# Mutations in a minibinder designed against a Brevibacillus RHS repeat domain-containing protein

The target was an RHS repeat domain-containing protein from Brevibacillus.

Target sequence: MQLPIKKCWVDDPIHAGSGSQFIIHPTMKLYGVETWTFELHYNSLLLQQGVLGKAWTHNYEMHADIERIDQGEITIWWNTGRRNVFMQMEAENPLFSSEDVDMMFYELRRLENGFELFNRNTRETYYFKRDGQLSKQTNALGQALTFIHDSSNRLVKMTDVITGRSLSLTYGQDGLLYSVYDAFLCL

Starting minibinder: MKRRLFIPPEALEELRRAGFEVRVVERDELFVIIDVVNPDRSVDDALEFLRSRGYAAIILIYEEQ

Predicted structure:
């Protein structure tokens, strides 16, 4: 069973003529112990080109920007182009917090091997490596999806930890996503 | 397994002009998902053609329901 395409029009009368178009397309499913969705997102306002070209991203195209970590600052870059800055109150405190309203339930914590971004409301957790690369996501039940990237920081595999089922991603010589493949053979 | 091509809508006519026979599975103003139904061509051939012409294209490979 395929999920329906989710379409959103952002009408903002204050921004008159914004006309931005936002689409979430649940393109492929990974049927592990939990159903994980690989989604293509369109945002007409997204000017940067990722592995899907202009205006398109996928839902796992996110990272932690650690460029300013020595200044007590980590920025979370979401696949939508949204950025949220988290600040450490004390140099020895592993906790970072954000004043952004949309981050009110999020807690960012520095770990020995990376960072964890926890949502107190949904109880989902995103894990990042020391370099800020997304490495794992868990849900409220502790079920986990792991991510492997290539040397160019492009996602090449996402795996349901319990079942070992995975989606694999390949890239063309132009650097753009070539295929997404449901691989049963992780066992 | 199903092998389908996810492409921008303007790429559809480029494929037809190049002799690809396509079945539209899903259509929107921002994307099209297609099957390539030529007996001697594949979605890979279509993707390589489109990429050579500067279009984005992605092959989706998933189980049939």

All structures and binding outcomes described here were predicted computationally, and none was measured experimentally.

## Step 1: Phe31→Tyr/Glu63→Pro

This pair of loop mutations ranked higher than the starting design and became the parent sequence. Phe31 had packed against target Ile5, His25 and Trp56, whereas Tyr31 retained only His25. Glu63 had grazed target Phe184, and Pro63 rested against target Asp182 instead. Binder Leu30 also lost touch with target Gln21. Removing a negative charge near Asp182 or stiffening the loop may have helped, but neither mutation was tested alone.

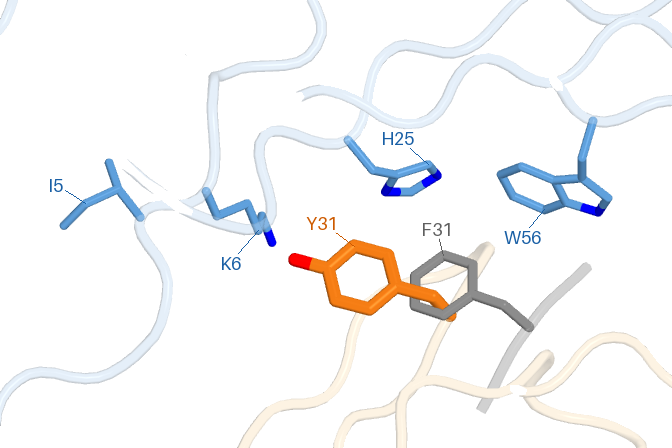
Phe31→Tyr is shown with target Ile5, Lys6, His25 and Trp56, with the old side chain in gray, the new one in orange and target residues in blue. Throughout, dashed lines are the polar contacts of just the one model drawn; the discussion ignores those that don't recur across predictions.

## Step 2: Glu26→Gln/Leu47→Met

The double mutant ranked lower, and the parent sequence was retained. Neither Glu26 nor Gln26, in the binder's second strand, held a steady target contact in this comparison. In the second helix, Met47 lay against target Tyr178 as Leu47 had. Binder Arg51 no longer packed against target Leu176, but the contacts otherwise offered little explanation.

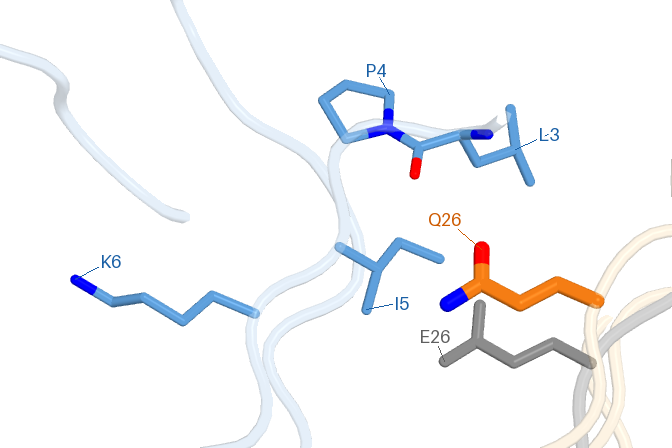
Glu26→Gln is shown near target Leu3, Pro4, Ile5 and Lys6.

## Step 3: Ala56→Glu/Tyr62→Ile

These mutations ranked far lower and were discarded. The model could no longer place the binder reliably. In the parent, binder Ala56, in a loop, had brushed target Trp56, while Tyr62 in the fourth strand had packed against target Met28. A carboxylate may have been unwelcome beside the indole ring, or branched isoleucine may have fitted poorly at Met28.

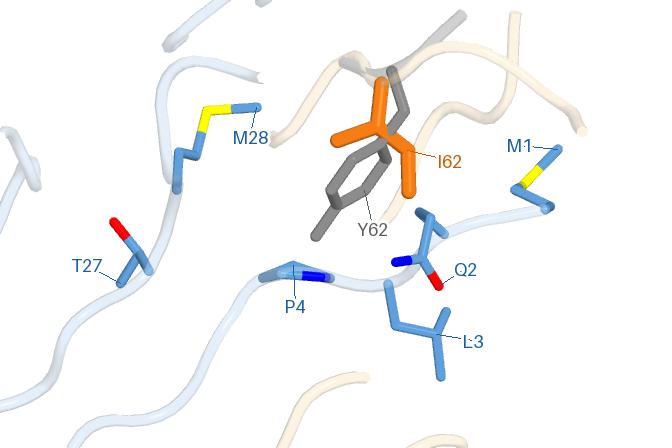
Tyr62→Ile, laid onto the parent's pose, is shown with target residues including Pro4, Thr27 and Met28.

## Step 4: Lys2→Val/Phe6→His

Changing these two residues of the first strand gave a lower ranking, and both were dropped. The binding mode became uncertain. Lys2 had made no lasting target contact, but Phe6 had sat among target His25, Thr27, Leu40 and Trp56. A smaller, more polar ring in this largely hydrophobic patch was the likelier cause, although an effect of Val2 could not be excluded.

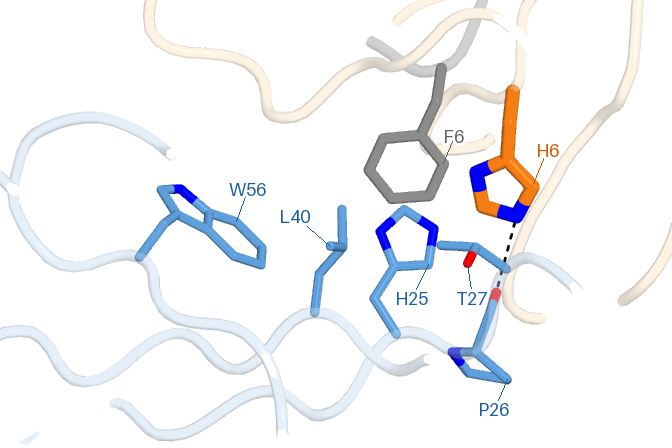
Phe6→His is shown with target His25, Pro26, Thr27, Leu40 and Trp56.

## Step 5: Leu47→Met/Ile61→Leu

The variant ranked far below the parent sequence and was rejected. No dependable arrangement of the complex emerged. Leu47 had contacted target Tyr178, while Ile61, in the fourth strand, had formed backbone hydrogen bonds with target Val180 and Asp182 and packed against Tyr181. Because Met47 had been compatible with a defined pose in step 2, suspicion fell on Leu61. Leucine lacks the β-branching that favors an extended strand, which may have undermined the pairing.

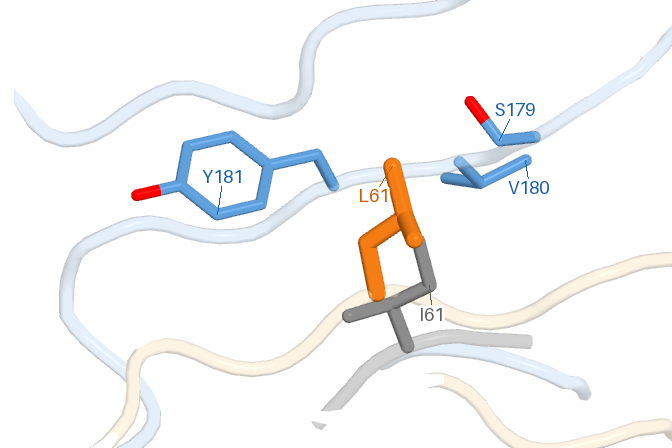
Ile61→Leu is shown with target Ser179, Val180 and Tyr181.

## Step 6: Ile58→Val

This single mutation ranked about level with the parent and was not adopted. Ile58, in the fourth strand, had reached target Leu40, Leu52 and Leu177, and the shorter valine reached only Leu177. Elsewhere, binder Leu30 regained target Gln21 and Pro63 met target Leu185, perhaps offsetting the loss. A slightly smaller branched hydrophobic residue thus appeared tolerable.

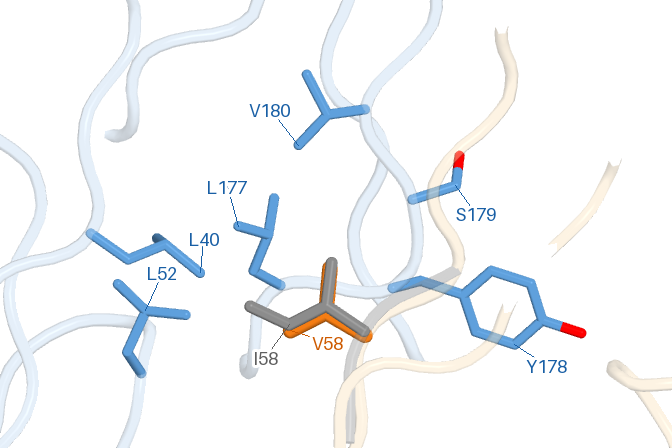
Ile58→Val is shown with target residues including Leu40, Leu52 and Leu177.

## Step 7: Leu30→Met/Ile58→Lys

Together these mutations ranked far lower, so neither was kept. The binder's position on the target was left unresolved. Loop residue Leu30 had packed against target Ile23, and Ile58 had occupied the cluster of target leucines. Burying a charged amine among those leucines would be costly and was the more plausible explanation, though Met30 was not examined separately.

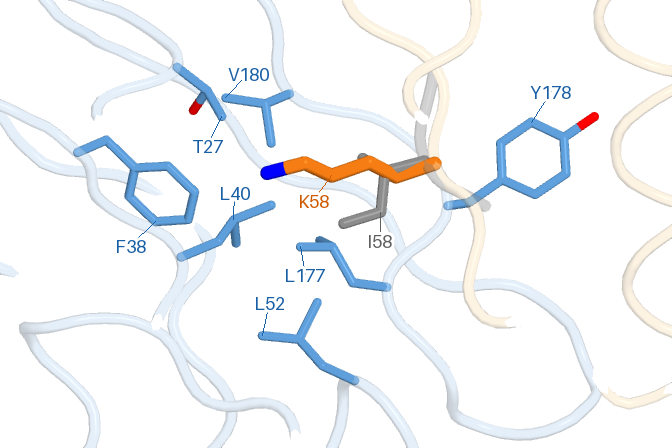
Ile58→Lys, laid onto the parent's pose, is shown with target residues including Phe38, Leu40, Leu52 and Leu177.

## Step 8: Leu47→Phe/Leu60→Glu

This combination fell far lower in the ranking and was set aside. It yielded no trustworthy model of the complex. Leu47 had lain against target Tyr178, and Leu60, in the fourth strand, against target Thr27. Glutamate may have placed a poorly solvated charge beside the paired strands, while phenylalanine may have crowded Tyr178. The two effects could not be separated.

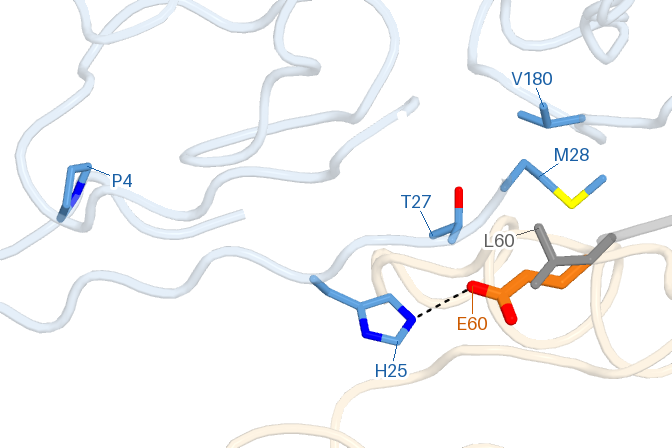
Leu60→Glu is shown with target Pro4, His25, Thr27, Met28 and Val180.

## Step 9: Ala56→Trp

The ranking was essentially unchanged, and the parent sequence stood. Where binder Ala56 had made only glancing contact with target Trp56, the new indole packed against it. The site evidently had room for a large side chain, but added contact alone did not improve predicted binding.

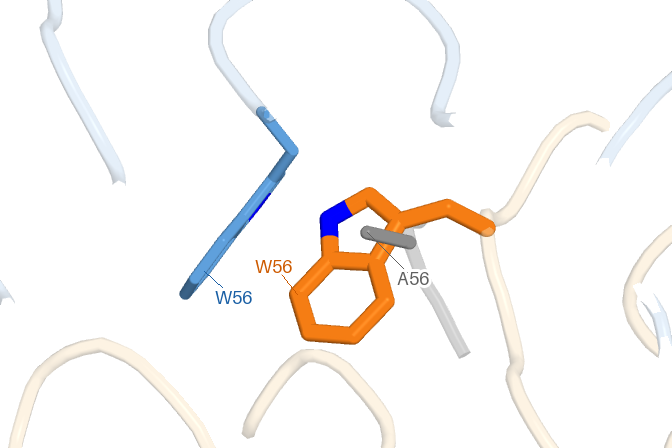
Binder Ala56→Trp is shown beside target Trp56.

## Step 10: Lys2→Arg/Asp40→Asn

This pair ranked about the same as the parent and was not carried forward. Neither binder position 2 nor loop position 40 engaged the target consistently, before or after mutation. The modelled pose shifted, for reasons the contacts did not reveal.

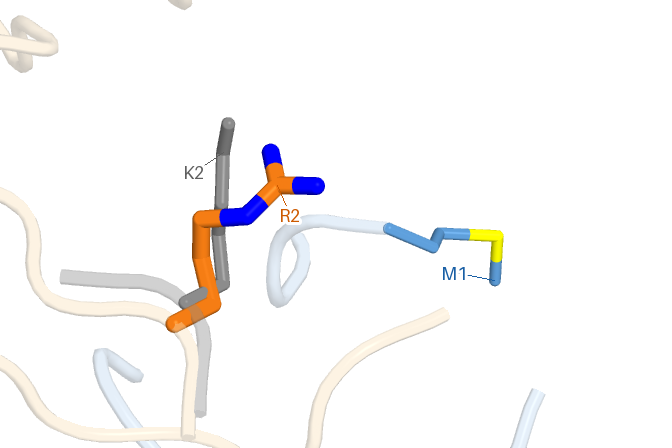
Lys2→Arg is shown near target Met1.

## Step 11: Glu48→Arg/Ile58→Trp

A far lower ranking followed these mutations, and both were abandoned. The prediction did not settle on a convincing binding mode. Glu48, in the second helix, had only skimmed target Tyr178, whereas Ile58 had fitted against target Leu40, Leu52 and Leu177. Tryptophan was probably too bulky for a site that accepted isoleucine and valine, although the charge reversal at position 48 may also have mattered.

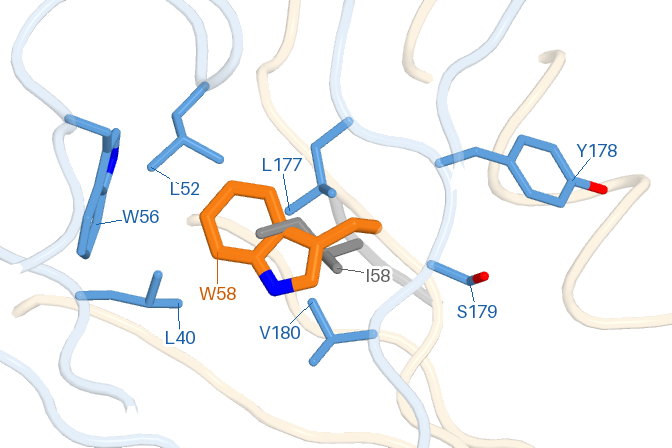
Ile58→Trp is shown with target residues including Leu40, Leu52, Trp56 and Leu177.

## Step 12: Leu47→Ala

The alanine variant ranked higher and became the new parent sequence. Ala47 made only marginal contact with target Tyr178, against which leucine had packed. Binder Arg51 now packed against that tyrosine and gained a hydrogen bond to the backbone of target Leu176, while losing its packing against that residue. Binder Leu60 gained contact with target Met28, and binder Asp44 lost its hydrogen bond to Tyr178. The smaller side chain may have let the helix settle so that Arg51 fitted better, consistent with the lower rankings of the variants carrying methionine or phenylalanine here.

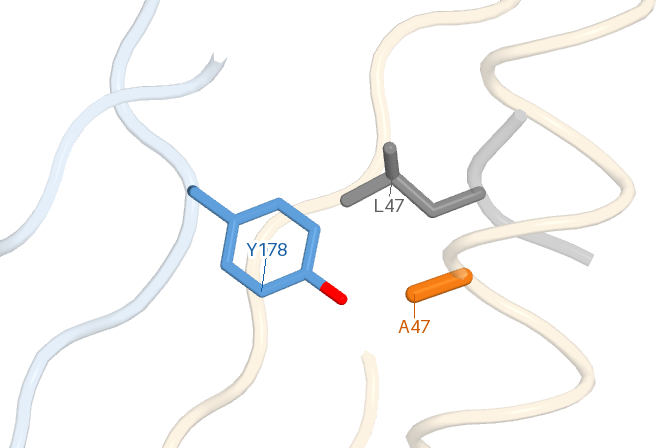
Leu47→Ala is shown beside target Tyr178.

## Step 13: Tyr31→Asp/Ile59→Leu

The pair ranked far lower than the new parent and was not retained. In the fourth strand, Leu59 preserved the backbone hydrogen bonds of Ile59 to target Tyr178 and Val180, along with its packing against Tyr178 and Ser179. Tyr31 had contacted target His25 and Trp56 in this parent, but Asp31 kept only Trp56. Binder Phe6 also lost target Trp56, and both the hydrogen bond from binder Glu26 to target His25 and the salt bridge from binder Asp28 to target Lys7 disappeared. This pattern implicated the loss of the aromatic ring at position 31, without clearing Leu59.

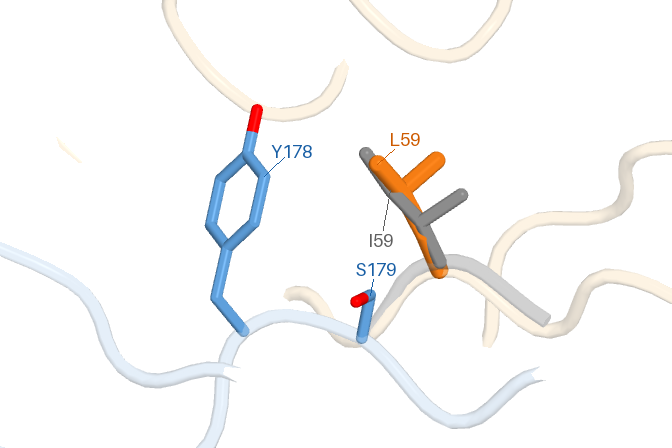
Ile59→Leu is shown with target Tyr178 and Ser179.

## Step 14: Arg51→Lys

Lysine ranked lower, so arginine remained. From the second helix, Arg51 had formed a salt bridge with target Asp174, donated hydrogen bonds to the backbone of Leu176 and Leu177, and packed against Tyr178. Lys51 maintained only the salt bridge. Positive charge therefore seemed insufficient, and this target loop appeared to suit the broad, planar guanidinium group with its several donors.

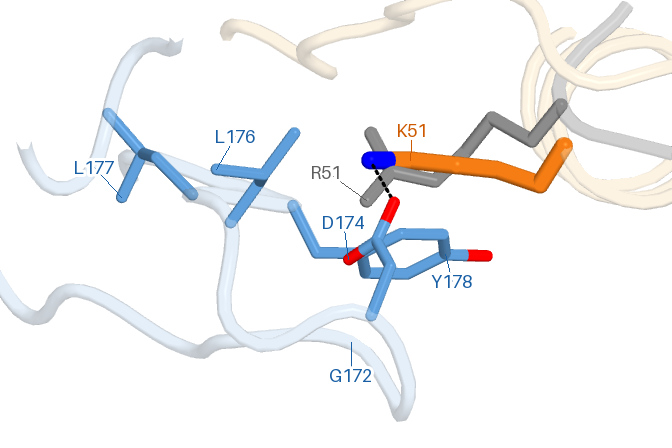
Arg51→Lys is shown with target Gly172, Asp174, Leu176, Leu177 and Tyr178.

## Step 15: Lys2→Arg/Ala56→Met

This variant ranked far higher and replaced the parent sequence. Lys2 and Ala56 had both lacked stable target contacts in the parent. Arg2 now lightly touched target Pro4, and binder Met56 packed against target Trp56. Binder Arg51 and Ile58 also regained packing against target Leu176 and Leu52, respectively. Met56 was the likelier contributor, since the Arg2-containing pair in step 10 had been neutral, although the parent differed then. Flexible methionine may have adapted to the target indole better than the rigid tryptophan of step 9.

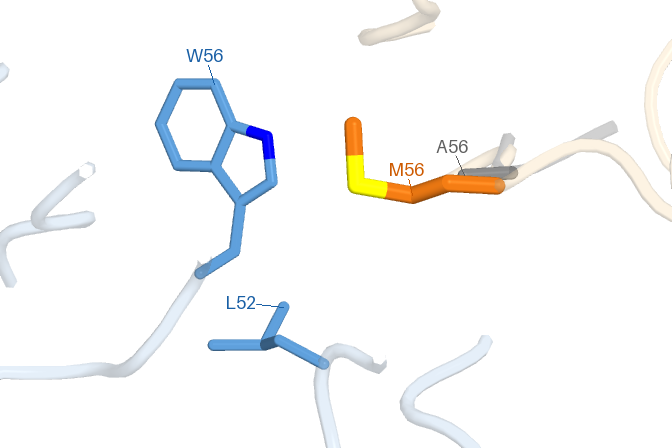
Binder Ala56→Met is shown with target Leu52 and Trp56.

## Step 16: Glu48→Asn/Tyr62→Gln

With these mutations the design ranked higher, and both were kept. Glu48 had both hydrogen-bonded to and packed against target Tyr178 in this parent, and Asn48 kept just the hydrogen bond. Tyr62 had touched target Ile5 and Met28, and Gln62 kept just Met28. The reduced contacts did not account for the gain, but an aromatic ring was evidently dispensable at position 62.

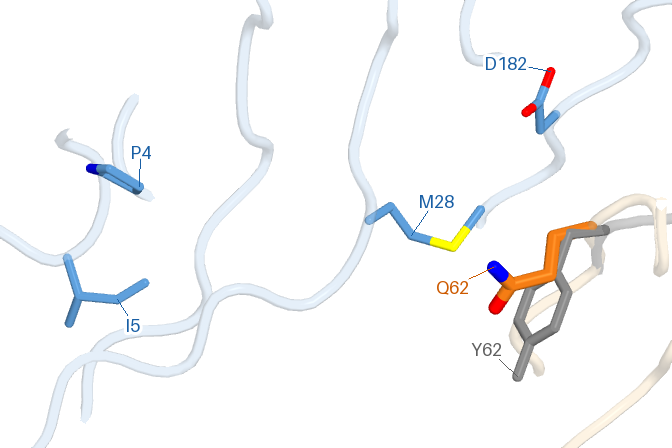
Tyr62→Gln is shown with target Pro4, Ile5, Met28 and Asp182.

## Final design

The best design carried Lys2→Arg/Phe31→Tyr/Leu47→Ala/Glu48→Asn/Ala56→Met/Tyr62→Gln/Glu63→Pro. It ranked far higher than the starting minibinder, and its interface was predicted with confidence.

Final sequence: MRRRLFIPPEALEELRRAGFEVRVVERDELYVIIDVVNPDRSVDDAANFLRSRGYMAIILIQPEQ

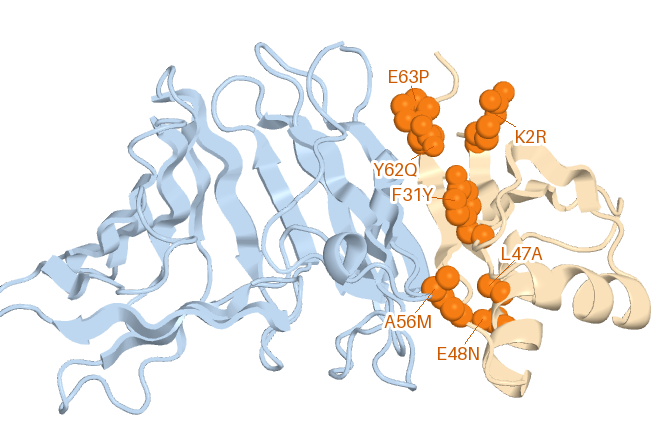
The final complex is shown with the target in pale blue, the binder in pale orange and side chains that differ from the start as orange spheres.

## What the predictions favored at this target

The modelled interface centered on backbone pairing of binder Ile59 and Ile61 with target Tyr178, Val180 and Asp182. Along this binder strand, the predictions favored a medium-sized branched hydrophobic residue at position 58, facing target Leu52 and Leu177, and retained Leu60 against target Thr27, Met28 and Val180. Gln62 and Pro63 were accommodated at the strand's end.

The patch around target His25 and Trp56 was best served by aromatic residues at binder positions 6 and 31 and methionine at 56, with binder Leu30 alongside on target Gln21, Ile23 and Tyr42. On the binder helix, single mutations supported arginine over lysine at 51, facing target Asp174 and the adjacent backbone, and alanine over leucine at 47. Asn48 supplied a hydrogen bond to target Tyr178.

The predictions argued against charge at binder positions 31, 56, 58 and 60, excess bulk at 58, histidine at 6, and leucine in place of the strand-pairing isoleucines. These cautions were less certain, because each came from a variant with two mutations.